# Mutating a minibinder against peptide-methionine (R)-S-oxide reductase

The target is peptide-methionine (R)-S-oxide reductase from Endopterygota.

Target sequence: MSTNVCKDDLKIRLTPIQWYVTQEKGTERPFSGCYNKFNGKGTYCCIVCEQELFSSKTKYDSGCGWPAFNEVLDQGRVKLIKDTSLVGGNLLLLMTNPQMIRTEVTCSKCNAHLGHVFNDGPKPNKKRFCINSAAIDFHAETVNED

Starting binder: GEEALRREVRRRLEELRRRLEASGNPNPAAYYFDPKRRRWVEITLSEVRVLIRMLDRGELSEEAMRELREILPQMPTQEEMRQQ

In silico complex, binder last:
Amino acid sequence: MSTNVCKDDLKIRLTPIQWYVTQEKGTERPFSGCYNKFNGKGTYCCIVCEQELFSSKTKYDSGCGWPAFNEVLDQGRVKLIKDTSLVGGNLLLLMTNPQMIRTEVTCSKCNAHLGHVFNDGPKPNKKRFCINSAAIDFHAETVNED
Amino acid sequence: GEEALRREVRRRLEELRRRLEASGNPNPAAYYFDPKRRRWVEITLSEVRVLIRMLDRGELSEEAMRELREILPQMPTQEEMRQQ
């Protein structure tokens, strides 16, 4: 499959929720995603372009309603974008407080929306990447890969 | 008036803060569905505390306080979301 994905092919391939999350910056209902409580060993890839994003080794139970990771596979896999579009129009004024500013996480290769990152994660890096299940696809670790 | 609105918003923020502080969750939060942007929003305990401080410092507009008054009763915590 090409890394340049046609929108028509993508719309056919992705479920409505995967499209909504990755292409329309939607957020799946908390606690509804298939990877929220999932503990399989392997790698989580972008559902759109298949870029590897997170290792199961960095997945942890944050209780936050979405799959949480404390680290990306490496620094170049995602882009971090300041998100000023929080709750309601009038609550946007609250975004002038640094503690209220959110950071969007997108796939660096295809710009699919993945979720957000927070600074309340486990030590030492204190990062919590809250990622929609609908934005990722799990690839199991190969058994006895030599 | 505005003072009555401020007292009501503060009461609702304090109620939410107390529910979140009573949680055993390492990252206590509540959730709101934003119909305009069609997405779920997480509001953390830390953010609730910031809102209370801003309210006490007079940093929230009357319009923001009216919005908070409307949405705060509709914000289930993590535990409340799981029970649905």

All structures and binding effects described here are computed predictions, and none has been tested experimentally.

## Strand 2, helix 3 and their surroundings

The first variant makes two binder mutations, E42K and E67K. Binder E42 lies against target W66, forms a backbone hydrogen bond with target R102 and pairs with target R128, while binder E67 rests on target G88 and L91. Predicted binding is much weaker, with no reliable pose. Lysine near the target arginines could be repelled, though either mutation may be responsible.

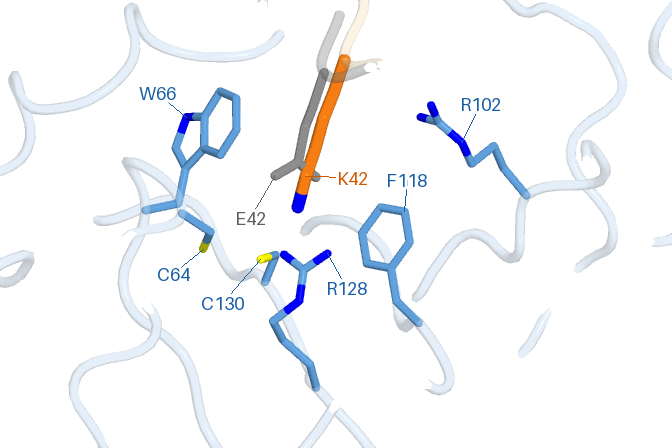
E42K is overlaid on the parent's pose near target W66, R102 and R128, with the old side chain gray, the new one orange and target residues blue. Dashes in these pictures mark polar contacts in a single prediction; only those that persist from model to model count as bonds in the text.

Next come T44M and A64E, at binder positions that graze target R128 and N90, respectively. Predicted binding is essentially unchanged, so neither is kept. M44 reaches target F118 and E64 meets target N90, perhaps offset by the hydrogen bonds that binder Y31 and Q84 lose.

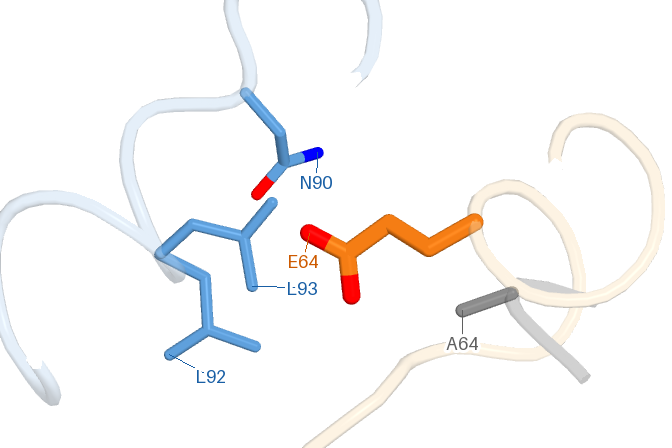
A64E is shown beside target N90, L92 and L93.

P26D replaces a loop proline that brushes target S62, and I71P a helix 3 residue with no persistent target contact. Together they are predicted to weaken binding sharply, and the binder cannot be placed reliably. I suspect the fold, since proline tends to break helices.

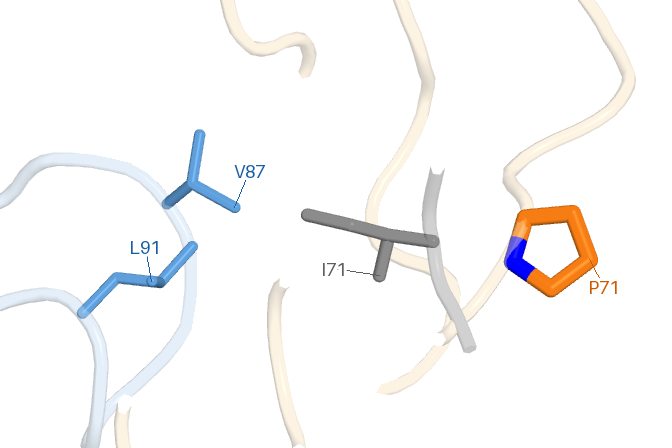
I71P is overlaid on the parent's pose near target V87 and L91.

E67R removes the glutamate resting on target G88 and L91, while I71V shortens the noncontacting isoleucine. Predicted binding is weaker. R67 only skims target G88, and binder Y31, Q78 and Q84 lose hydrogen bonds although W40 gains one, suggesting a looser fit overall.

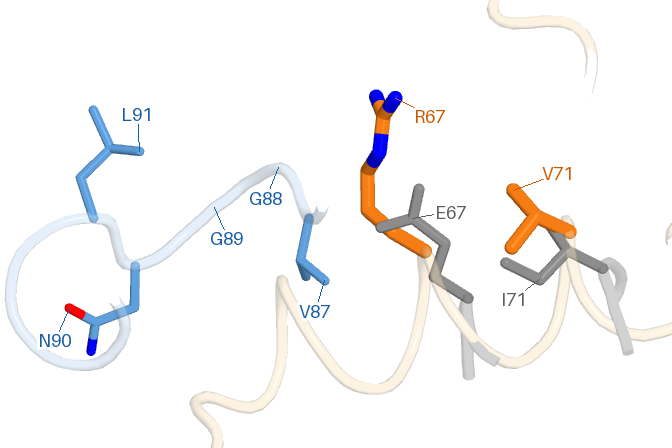
E67R and I71V appear with target V87 through L91.

E42Q alone neutralizes the glutamate paired with target R128. This leaves predicted binding about the same and is not kept. Glutamine preserves the contacts with target W66 and R102, so the salt bridge seems dispensable here.

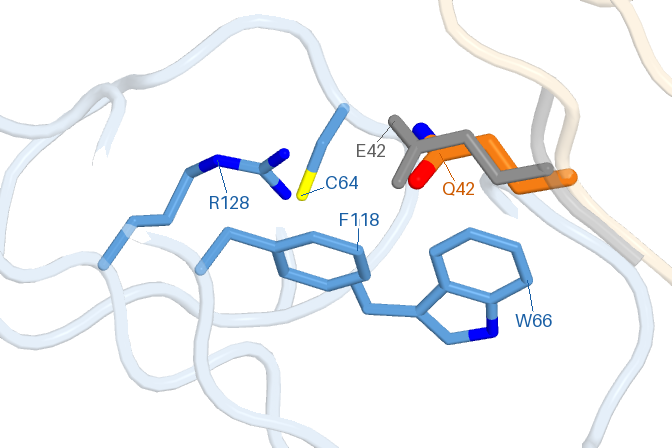
E42Q is shown with target W66, F118 and R128.

Y32K changes a strand 1 tyrosine with no lasting target contact, and E67D shortens the side chain on target G88 and L91. The pair is predicted to weaken binding greatly, leaving no dependable pose. The tyrosine may support the binder's fold, or aspartate may lack reach.

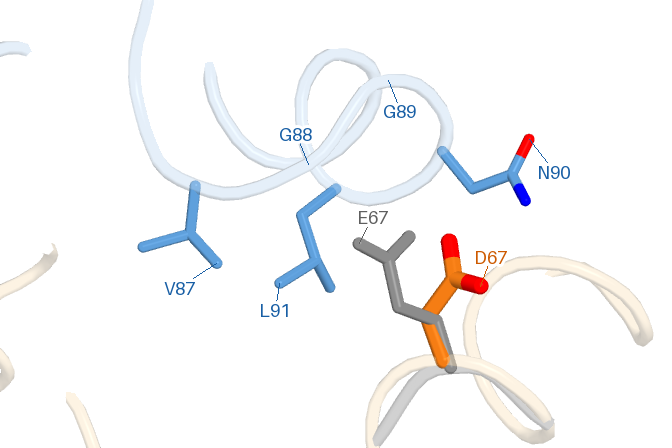
E67D is overlaid on the parent's pose near target G88 and L91.

N27K alters a hydrogen-bond partner of the target S62 backbone, and R38I an arginine that contacts target Y20 and pairs with target E24. Predicted binding is far weaker. No clear pose emerges, plausibly because two polar attachments are disturbed at once.

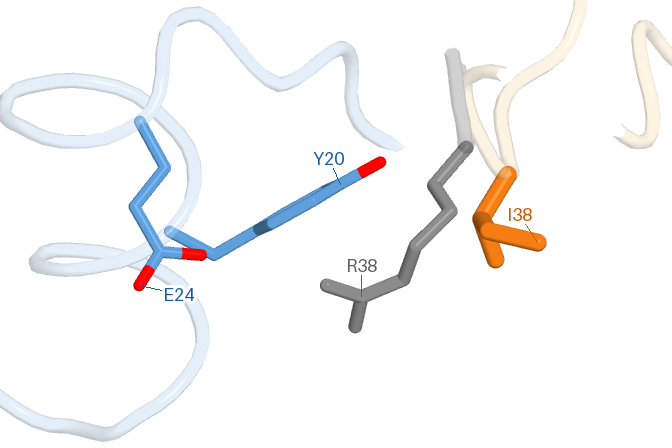
R38I is overlaid on the parent's pose beside target Y20 and E24.

## Helices 2 and 3 along the target's leucine-rich segment

Still on the starting sequence, E47K and L51M change two helix 2 residues that lie against target M100, with E47 also paired to target R102. This variant is predicted to strengthen binding and becomes the parent sequence. K47 gives up the salt bridge but hydrogen-bonds to the target Q99 backbone, and M51 spans target L94 and M100. Binder N27 also switches its hydrogen bond from target S62 to D120. Both long, flexible side chains may suit this surface, but their contributions cannot be separated.

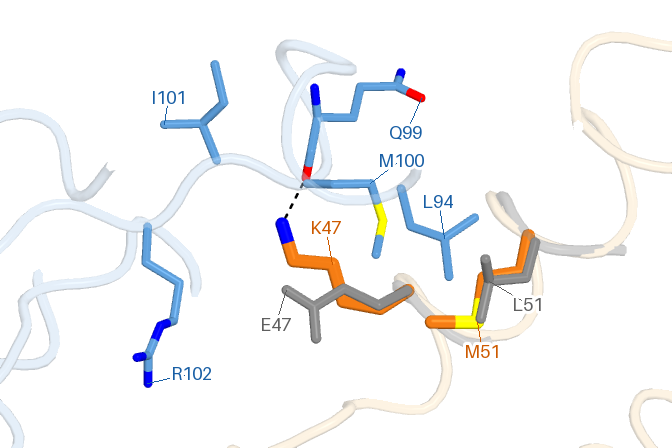
E47K and L51M are shown with target L94, Q99, M100 and R102.

A64E now comes alone, replacing an alanine that lightly contacts target N90 and L93. Predicted binding is stronger, and the mutation is carried forward. E64 hydrogen-bonds to target N97, while binder Y32 and V41 settle against target L92 and M95. The longer side chain probably bridges a gap that alanine cannot. Its earlier lack of benefit may reflect the accompanying T44M or the different helix 2.

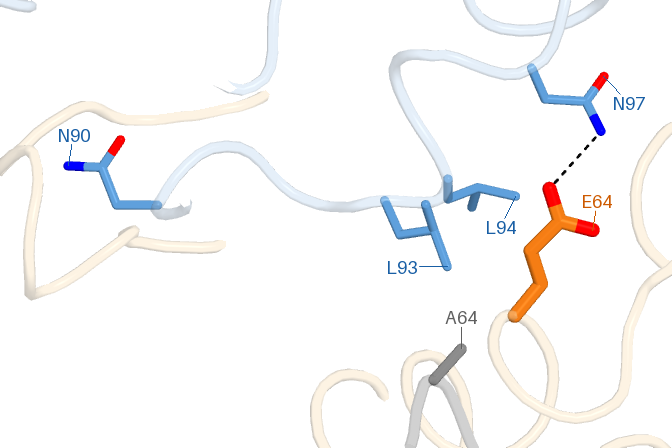
A64E appears among target N90, L93, L94 and N97.

## The strands and their flanking contacts

A29M extends a strand 1 residue that has no regular target partner, and W40Y changes the ring lying across target T27, R29, P30 and W66. The pair is predicted to strengthen binding, and both join the parent sequence. M29 reaches target C64. Y40 keeps the tryptophan's partners, adding target E28 and a backbone hydrogen bond to target T27. Meanwhile binder E42 moves its salt bridge from target R128 to R102, and E64 loses its bond to target N97. A closer fit of the strands is the likely gain, from either mutation or both.

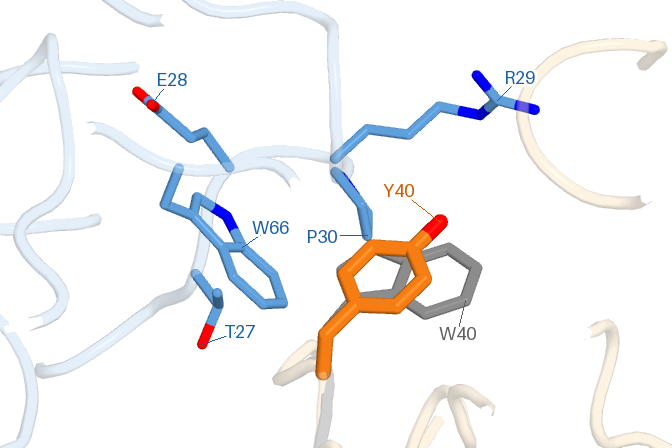
W40Y is shown against target T27 through P30 and W66.

D34S changes a strand 1 residue without sustained target contact, and E64D shortens the glutamate now resting on target L94. Predicted binding is much weaker, with no settled pose. Aspartate reaches less far and suits helices less well, though D34 might also stabilize the nearby binder turn.

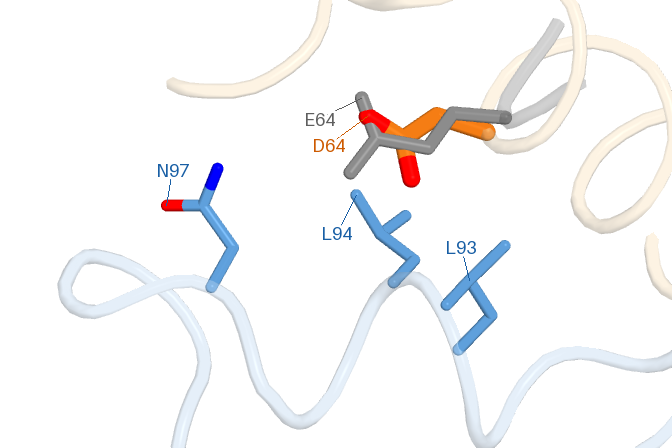
E64D is overlaid on the parent's pose near target L93, L94 and N97.

R37F and R82L replace two binder arginines, the first hydrogen-bonded to target Y20 and L86, the second lying on target F31. They are predicted to weaken binding severely, and placement becomes uncertain. Phenylalanine cannot make the side-chain bond to the target L86 backbone, which may contribute.

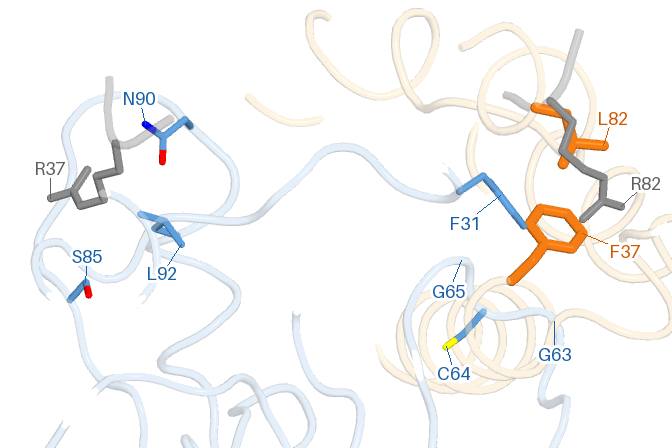
R37F and R82L are overlaid on the parent's pose with target F31, S85 and N90.

The next variant combines E67L and Q78R. Binder E67 now contacts target L91 and L93 and hydrogen-bonds to the target L93 and L94 backbone; binder Q78 touches target F31 and bonds to the target G63 backbone. Predicted binding is far weaker. L67 meets only target N90, and R78 retains only target F31. Binder E63, E64 and L68 also come off the target leucines, suggesting that the lost backbone bonds help seat the binder.

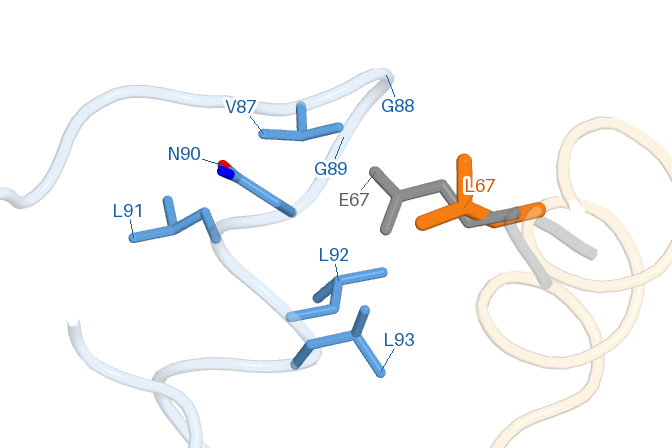
E67L is shown beside target V87 through L93.

V41I enlarges a valine touching target M95 and R102, while E64A undoes the earlier mutation, now against target L94. This combination is predicted to weaken binding. I41 trades target M95 for L86, and A64 shifts to target L93. Binder M51 loses target L94 and E67 loses a backbone bond, so the leucine-rich segment seems less well held.

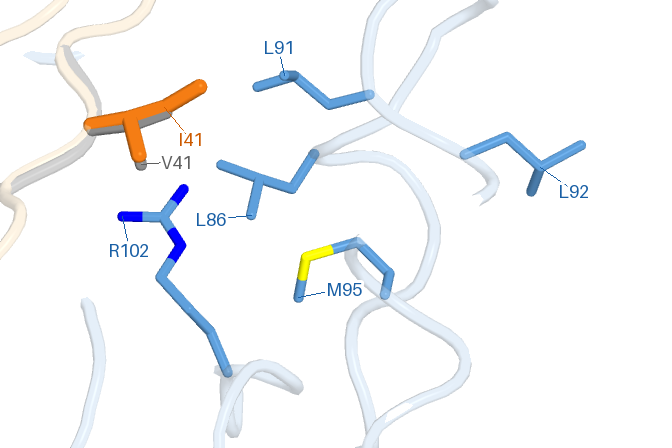
V41I appears with target L86, M95 and R102.

T44V alters a threonine at the fringe of target D120 and R128, and L68V a leucine against target L94. Predicted binding becomes much weaker, without a trustworthy pose. Valine at 68 is shorter and less favorable in a helix, a plausible cause, although losing the threonine hydroxyl could also matter.

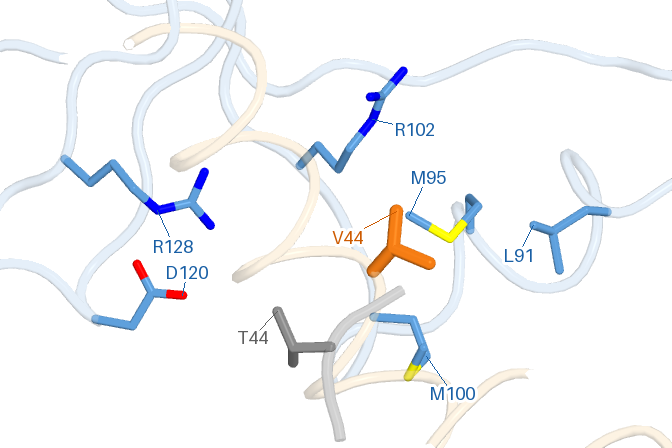
T44V is overlaid on the parent's pose near target R102, D120 and R128.

V41W and E42Y put large rings where valine touches target M95 and R102 and glutamate engages target R102 and F118. They are predicted to weaken binding greatly. The binder shifts, with W41 against target L86 and Y42 hydrogen-bonded to target N97 and R128, while binder N27 and Y40 lose their hydrogen bonds. The added bulk probably does not fit the earlier arrangement.

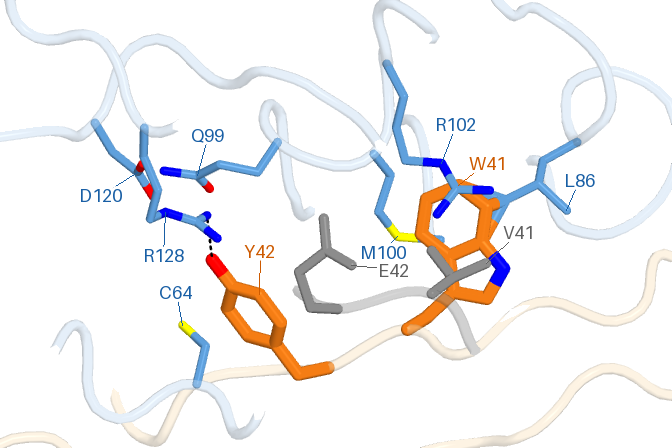
V41W and E42Y are shown with target L86, R102 and R128.

Y32N alone replaces a tyrosine that only grazes target N90. Predicted binding is far weaker, and no convincing pose remains. Target contacts do not explain this. The ring may stabilize the binder itself, which would also fit the Y32K variant.

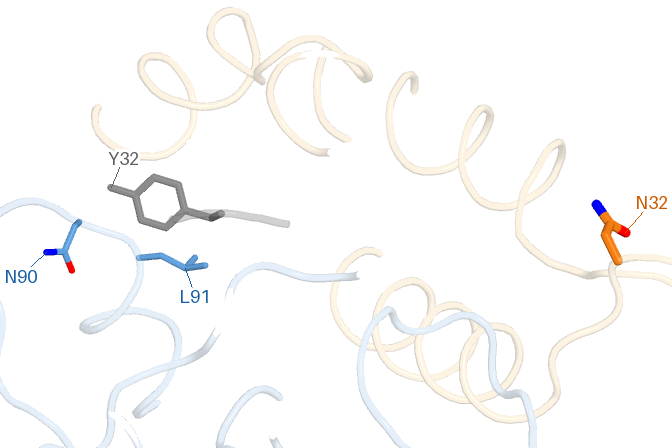
Y32N is overlaid on the parent's pose near target N90 and L91.

## Around target P30 and F31

T44S trims the threonine bordering target D120 and R128, and R82A removes the helix 4 side chain lying on target F31. The two are predicted to weaken binding sharply. Neither new residue holds a target contact, and binder Y40 loses its bond to target T27. Reduced cover over target F31 is a reasonable explanation, but T44S may share the cost.

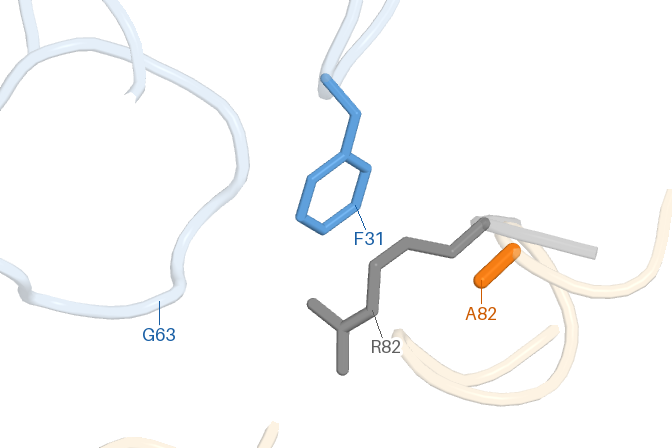
R82A is shown with target F31 and G63.

Y40L removes the ring spread over target T27 through P30 and W66, while E63D shortens a side chain touching target L93. Predicted binding is much weaker, with the pose unresolved. Leucine probably cannot cover this patch as tyrosine or tryptophan does, though E63D is not tested separately.

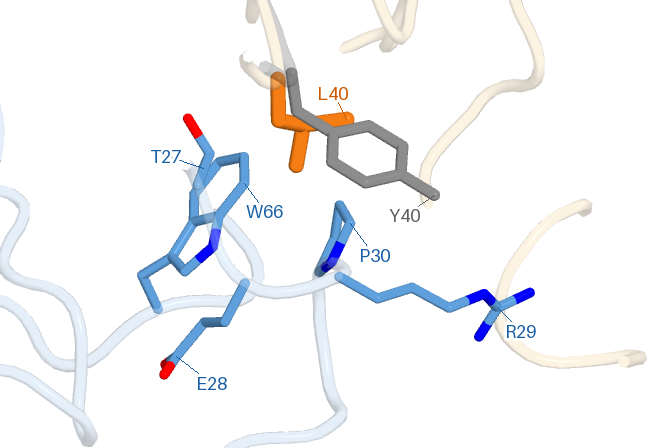
Y40L is overlaid on the parent's pose against target T27 through P30 and W66.

## The whole interface

The best design carries A29M, W40Y, E47K, L51M and A64E. Its predicted binding is far stronger than that of the starting binder, and its interface is modeled with confidence.

Final binder: GEEALRREVRRRLEELRRRLEASGNPNPMAYYFDPKRRRYVEITLSKVRVMIRMLDRGELSEEEMRELREILPQMPTQEEMRQQ

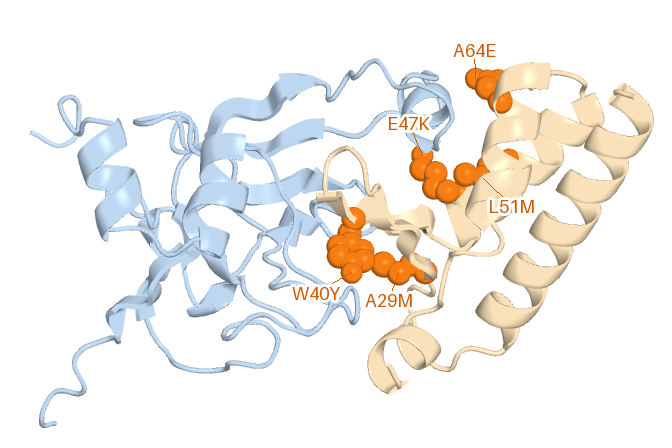
The final complex shows the target in pale blue and the binder in pale orange, with mutated side chains as orange spheres.

The predictions favor aromatic rings at binder positions 31 and 40 over target P30 and W66, with methionine at 29 reaching target C64 and the long side chains of binder Q78, M81 and R82 around target F31. Along the target segment from L91 to M100, they favor binder K47 with M51, leucine at 68, and glutamates at 64 and 67, the latter bonding to target backbone. Between these patches, binder position 41 appears to suit valine, and 42 glutamate or, at least in the starting design, glutamine. Binder N27, R37 and R38 supply hydrogen bonds at the edges.

The models argue against bulky rings at binder 41 and 42 together, shorter side chains or proline in helix 3, and replacing R37, R38 or R82, though these warnings rest on paired mutations. The most direct warning concerns binder Y32: it hardly meets the target, yet predicted binding favors keeping it.